Client: The target is a bacterial DUF324 domain containing Cmr6-like protein.

Target sequence: MSWTMYRWIWQLRSPLHLGWLPAGVLNRTRLYIPARALWGALTAELAHRQTSDPPDYKTVGEKLQQDARFSYLFPAELVDGEWKVWLPQYRQGKGLVWHREDGEAELEDRRLRTLLLSTRPGTAIAPESDTAEEGTLRGFELISPYWQDGDGQLKPVAMVGYLFCKDTPLFEQVKDIDEIFVGGDIRYGLGHLQRVFWEEAVDLFGSTVDLSDDSPKVRSTKRVLAHTLPRNDLILLGSMECIAGWDTAQGGLKKGDLTWAPGSCAACCSREYTIRKDGLWEAERSQSAASSKPMRCPSG

Starting minibinder: LKVKEGMTFEELIKEMREELKKQGFSDEEIDELLDEFEKLAEVYSEETINSPEFLETILFSYENRVIEFKARR

Predicted starting complex, target first:
Amino acid sequence: MSWTMYRWIWQLRSPLHLGWLPAGVLNRTRLYIPARALWGALTAELAHRQTSDPPDYKTVGEKLQQDARFSYLFPAELVDGEWKVWLPQYRQGKGLVWHREDGEAELEDRRLRTLLLSTRPGTAIAPESDTAEEGTLRGFELISPYWQDGDGQLKPVAMVGYLFCKDTPLFEQVKDIDEIFVGGDIRYGLGHLQRVFWEEAVDLFGSTVDLSDDSPKVRSTKRVLAHTLPRNDLILLGSMECIAGWDTAQGGLKKGDLTWAPGSCAACCSREYTIRKDGLWEAERSQSAASSKPMRCPSG
Amino acid sequence: LKVKEGMTFEELIKEMREELKKQGFSDEEIDELLDEFEKLAEVYSEETINSPEFLETILFSYENRVIEFKARR
């Protein structure tokens, strides 16, 4: 059976921290949920629902990677009863910019971070039992469950993305999961998300998709909405970073490979991207109007 | 800092280091800022990495990274 794509929306029920790989004095957070973090949260829920003791996280995680694919999740606000997602794009002369998918709003990253992140003083945002010492003030950036754009009105925050799945028994189990915990390795109870929307979809943030192959593909886009493998014939305006990986068998971090960050954008030409089982995007060769041309991959 | 006609990737990296030193960044901070850019030579051919098109995207990424780094203070 080919893939079916669903748009799903996860509302924040607690603060959320999605750590950025490099070490620093302030623990910065991403404003989006990488697919691997979502996969990990779902694996944990699925494993806990098994009757086996102890739960087999490795087998569940591997099965989930076979039967499902994940987009990244991006922050959204509720406007007139509708969730409107903010999507990243790097722009010449402006840096990272976020635009709301309805075309009605645009913010520079620093401004959006002000609206989403807690504005606590330089003390820890989610304090442990340790107290901050002089000269070692540490904090964690946290995505608030509510927008910080004014007093008196509680505006919820959600994360929006897409699930690709095959019609398998595992999919029915995923469909029953409406609460997950993502990230939150600092304090108990962080990263609580509740699913508030689930509907079959035909496009990924406005881009058409191909659901007929072994992996889903985004047919044509200039902007990547996931960390994307670099290759010699792919030049993007954006940012590079290494993505930490998880070894499901060992539960530890691996050093990831260099990638283009979400919001990186081709200057001239749209490309087709495969969504990998690890949630990274991989560019296809330039589209061919003719039937299969020989694969062209110069050494290197 | 600008991409100049005929500039190579190595020359751009050198100018980035010099600019960061002028701005008062320590060697450790400069290494942190530039580490990932220097790994690009492991992926991109010499022709691609030295193209004006690629150098512009590297400069763009660098400027964003500096802005974010300063915001951490």

Consultant: All the structures and outcomes here are predicted by a model, and none has been measured.

Client: What does N64F do to the binder?

Consultant: N64, on binder helix 4, rests against target Y90. The variant is predicted to bind more weakly, so the parent sequence stays. Phenylalanine keeps Y90 and reaches target L96, but this spot may prefer something smaller or more polar.

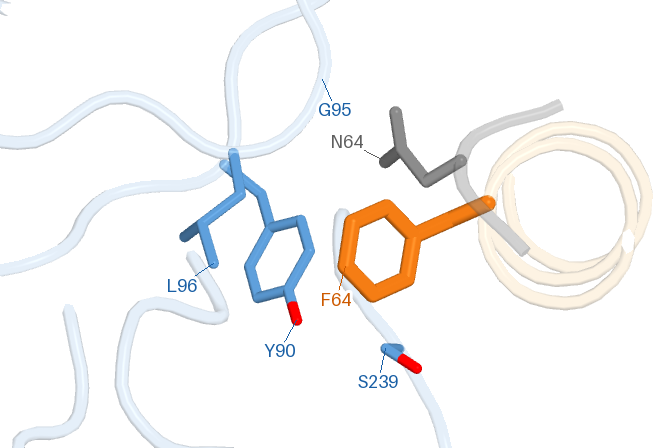
N64F near Y90 and L96, with the old side chain gray, the new one orange and target residues blue. Here and below, any dashes link polar atoms that lie close in one sampled model; the description keeps to bonds found in a majority of the models.

Client: And S61H?

Consultant: S61, on the same helix, hydrogen-bonds to the backbone of target G238. Predicted binding is far weaker, and the change is dropped. No reliable binding arrangement emerges, perhaps because a ring cannot fit so close to the target's backbone.

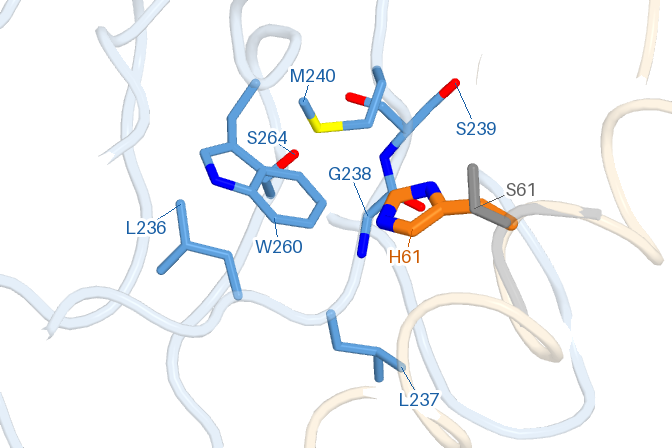
S61H overlaid on the parent's pose, near target G238, S239 and M240.

Client: What about T48V?

Consultant: T48, on helix 3, hydrogen-bonds to target N232 and touches I235. Predicted binding is about the same, so threonine stays. Valine contacts both without that bond, while binder Y44 gains one to the target's R231 backbone. The hydroxyl seems dispensable.

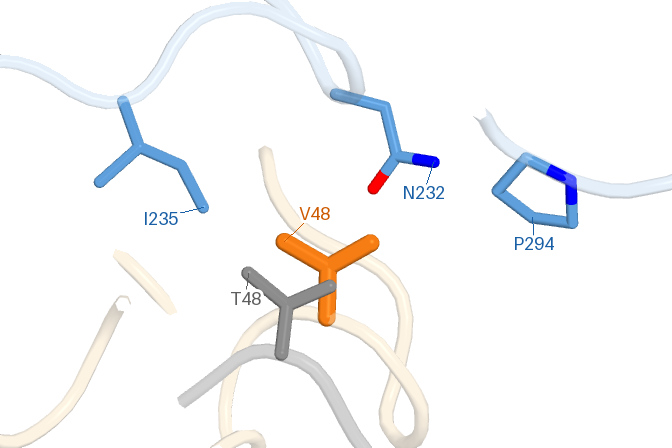
T48V beside target N232 and I235.

Client: How does Y44R+E53R+E68L fare?

Consultant: Y44, in a binder loop, lies against target P230, R231 and N232 and hydrogen-bonds to W260 and the L234 backbone. On helix 4, E53 touches target I235, and E68 grazes W20 and R28. This variant is predicted to bind much more weakly and is discarded. The model cannot place it confidently. Losing the well-connected tyrosine is a plausible cause, though the changes cannot be separated.

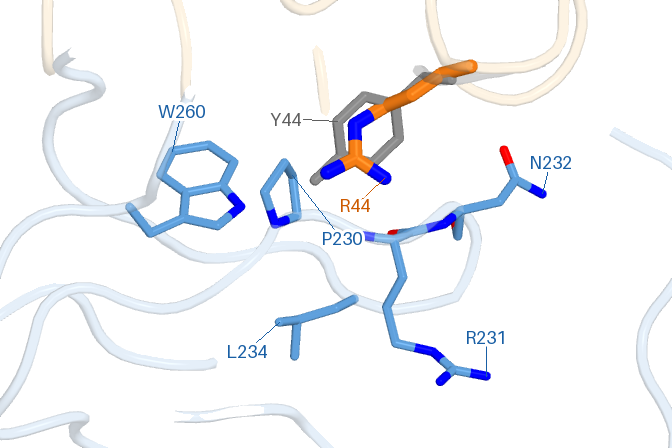
Y44R overlaid on the parent's pose, near target P230, R231, N232, L234 and W260.

Client: What happens with F54N?

Consultant: F54, on helix 4, sits against target I235. Binding is predicted to be far weaker, so phenylalanine stays. No dependable docked structure results. Polar asparagine probably covers the isoleucine poorly, and it may also unsettle the binder's fold.

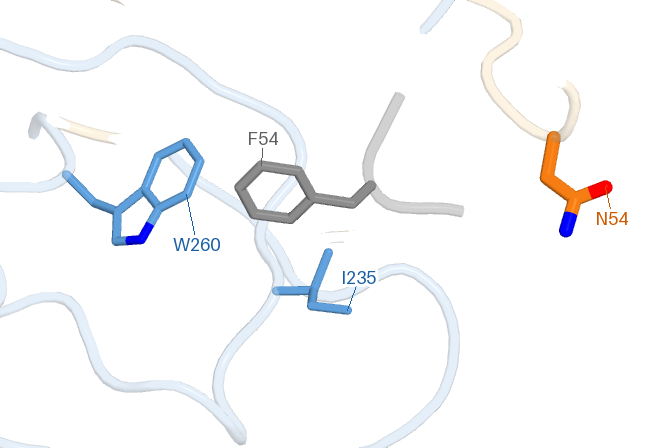
F54N overlaid on the parent's pose, near target I235 and W260.

Client: And K39R?

Consultant: K39, on helix 2, only brushes target C242 and L258. The variant is predicted to bind more tightly and becomes the parent sequence. Arginine hydrogen-bonds to the target's G256 backbone, binder Y44 bonds to the R231 backbone, and binder R72 meets target A23. Fuller contact along this edge may help, though no single bond is clearly responsible.

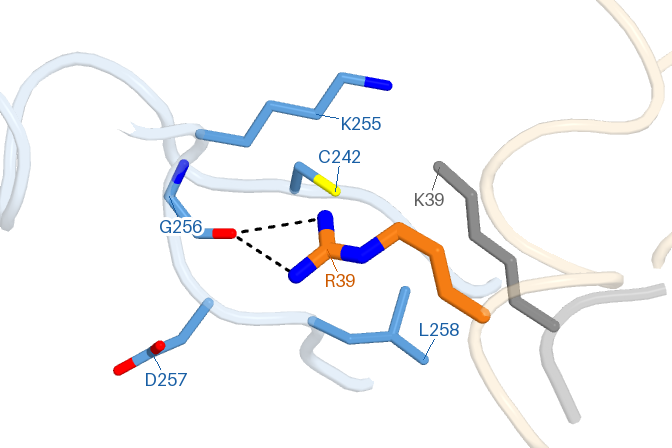
K39R near target C242, G256 and L258.

Client: What of F37H+T57A+E68D?

Consultant: F37, on helix 2, has no lasting target contact. On helix 4, T57 hydrogen-bonds to the target's L236 backbone, and E68 forms a salt bridge with target R28 near the like-charged D109. Tighter binding is predicted, and all three changes are carried forward.

H37 remains uninvolved, A57 skims target I235 through L237, and D68 grazes R28. Binder N64 gains a bond to the target's G238 backbone, while binder F60 trades target G95 for Q92. Shorter side chains may let the helix settle or ease repulsion, but no change can be credited alone.

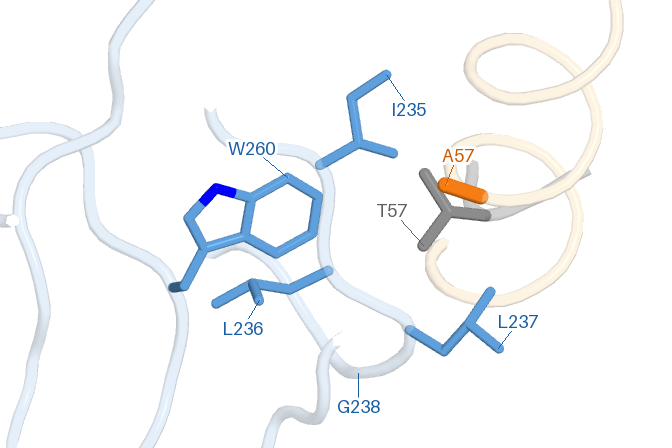
T57A near target I235, L236 and L237.

Client: How about R65N?

Consultant: R65, on helix 4, hydrogen-bonds to the backbone of target M240. Predicted binding hardly shifts, and arginine stays. Asparagine bonds to target S239 instead, which may compensate, although binder R39 and L40 lose contact with target K255 and L258, respectively.

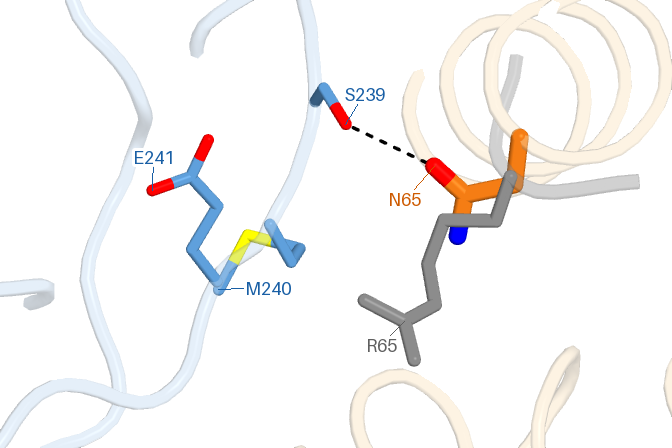
R65N beside target S239 and M240.

Client: And D31E?

Consultant: D31, on helix 2, makes no consistent contact with the target. The prediction is essentially unchanged, as is the parent sequence. Glutamate keeps the charge and also stays clear of the interface.

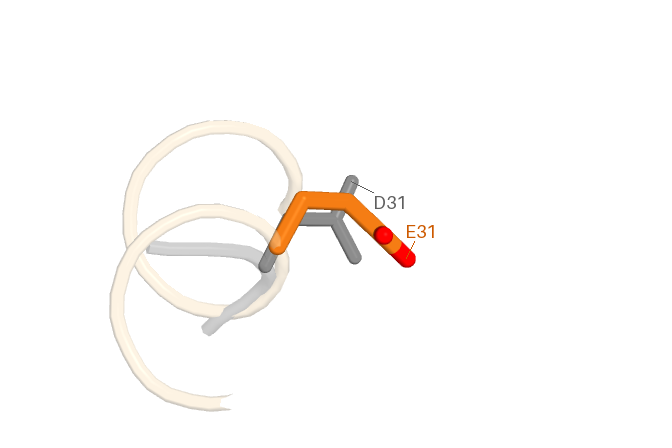
D31E, with no target residue close enough to draw.

Client: What does R39L do?

Consultant: R39 lies against target K255 and L258 and bonds to the G256 backbone. The variant is predicted to bind about as tightly, so arginine remains. Leucine touches only L258, suggesting that nonpolar packing can substitute for the hydrogen bond.

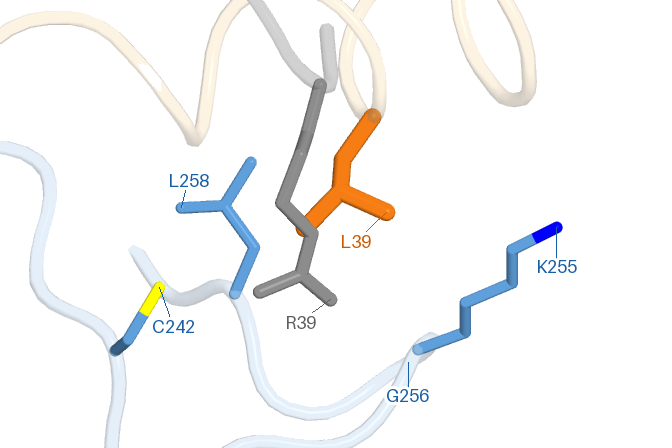
R39L near target K255, G256 and L258.

Client: What about E36P?

Consultant: E36, on helix 2, contacts target E241, C242 and L258. This variant is predicted to bind more tightly and takes over as the parent sequence. Proline nestles against target M240, E241 and C242, and binder R39 picks up C242, though binder L40 loses target L258. A compact ring may suit this patch, and removing a negative charge beside E241 could help.

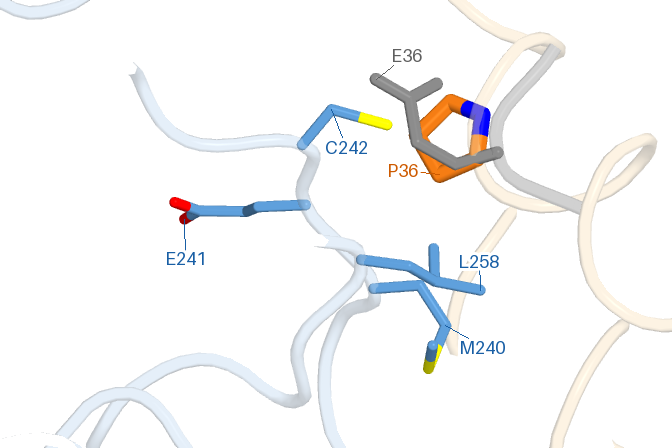
E36P against target M240, E241 and C242.

Client: And N64S?

Consultant: N64 now touches target Y90 and bonds to the G238 backbone. Predicted binding is comparable, so asparagine stays. Serine keeps both interactions, and binder I67 reaches target K94. Given the phenylalanine result, a small polar residue seems to be what fits.

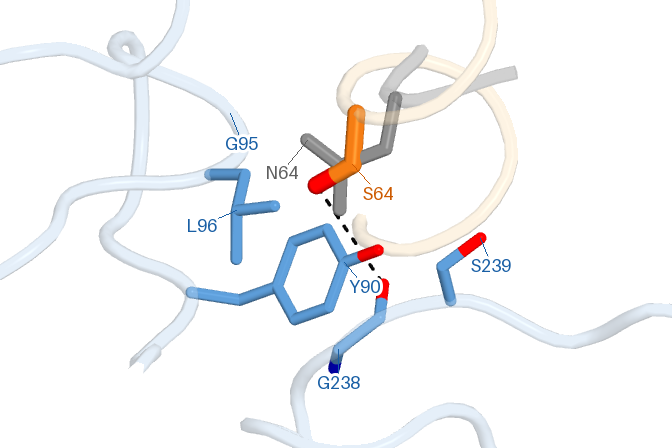
N64S near target Y90 and G238.

Client: How does L40I+F54L+F60Y do?

Consultant: L40, on helix 2, touches target M240, and F54 touches I235. F60, on helix 4, lies among target Y90, R91, Q92, L237 and G238. Little difference in binding is predicted, and the parent sequence stands. I40 and L54 keep the same partners, while Y60 keeps most of the packing and bonds to the R91 backbone. Position 54 apparently needs hydrophobic bulk more than an aromatic ring, though the changes could offset one another.

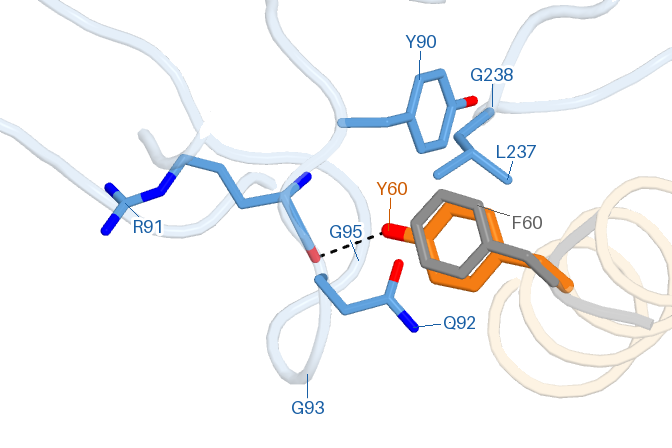
F60Y among target Y90, R91, Q92, L237 and G238.

Client: What about A71F?

Consultant: A71, late in helix 4, scarcely reaches target R28. The variant is predicted to bind similarly and is not kept. Phenylalanine meets target R110, a peripheral contact that seems to add little.

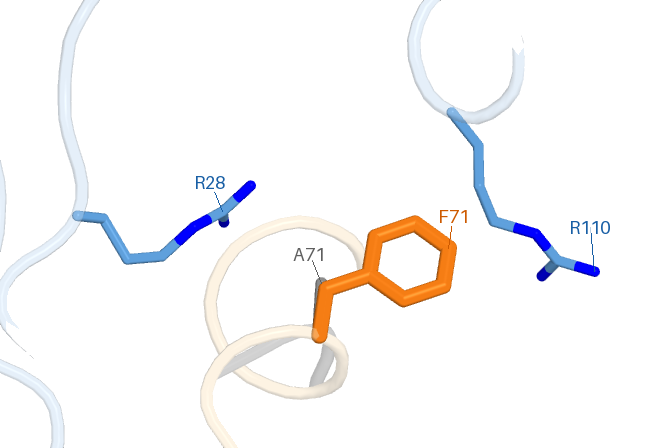
A71F near target R28 and R110.

Client: And P36L+V43N+A71L?

Consultant: P36 contacts target M240 through C242, V43 on helix 2 contacts P230 and R231, and A71 grazes R28. Weaker binding is predicted, so none is adopted. L36 moves to target L258, N43 keeps only P230, and L71 meets R110.

Binder H37 gains target M240, and binder L40 gains P230 and W260. However, binder R39 loses target C242, and binder S61 loses S239 and its bond to the M240 backbone. Helix 2 may have shifted, but the cause is not isolated.

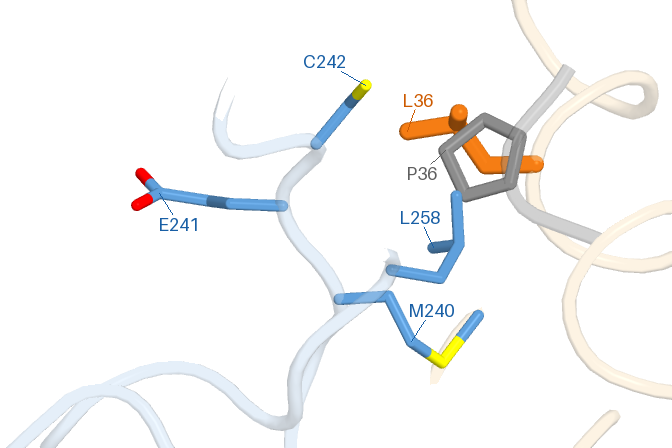
P36L near target M240, E241, C242 and L258.

Client: What does D68L do?

Consultant: D68 now rests on target W20, and its backbone hydrogen-bonds to target R28. Predicted binding stays level, and aspartate is retained. Leucine keeps W20 without that bond, so a negative charge appears unnecessary here.

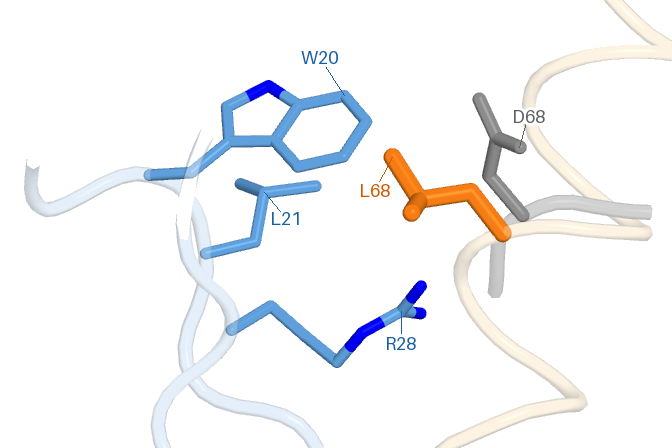
D68L beside target W20 and R28.

Client: And S61D?

Consultant: S61 touches target S239 and bonds to the M240 backbone. The variant is predicted to bind more weakly and is set aside. Aspartate keeps those interactions, adds a bond to S239 and touches M240. Binder L40 regains target L258, binder P36 loses E241, and binder R72 nears the like-charged R28. The contacts give no clear explanation, but as with histidine, the site may resist anything larger than serine, and burying a charge is costly.

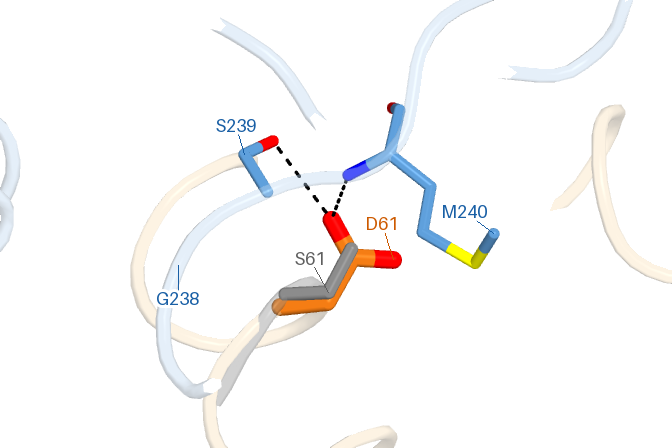
S61D near target G238, S239 and M240.

Client: Which design comes out best?

Consultant: The one carrying E36P+F37H+K39R+T57A+E68D. It is predicted to bind far more tightly than the start, with a confidently modelled interface.

Final sequence: LKVKEGMTFEELIKEMREELKKQGFSDEEIDELLDPHERLAEVYSEETINSPEFLEAILFSYENRVIDFKARR

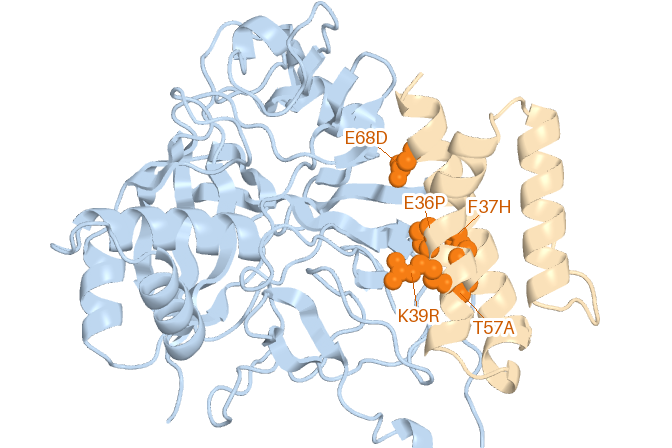
The final complex, with the target pale blue, the binder pale orange and the changed side chains as orange spheres.

Client: So what does this target want from a binder?

Consultant: The predictions favor covering the target's stretch from P230 to C242 with nonpolar packing and hydrogen bonds, many to its backbone. On helix 2, that means proline at 36, arginine or leucine at 39, and aliphatic residues at 40 and 43. Binder Y44 and S45 grip the target loop around N232, though neither was changed alone. On helix 4, the predictions favor a sizeable hydrophobe at 54 against target I235, an aromatic at 60 near target Y90, serine at 61 and a small polar residue at 64.

Binder positions 31, 48, 65, 68 and 71 tolerate the substitutions tried. The predictions argue against a polar residue at 54, bulk or charge at 61, and a large ring at 64, even when a change adds contacts.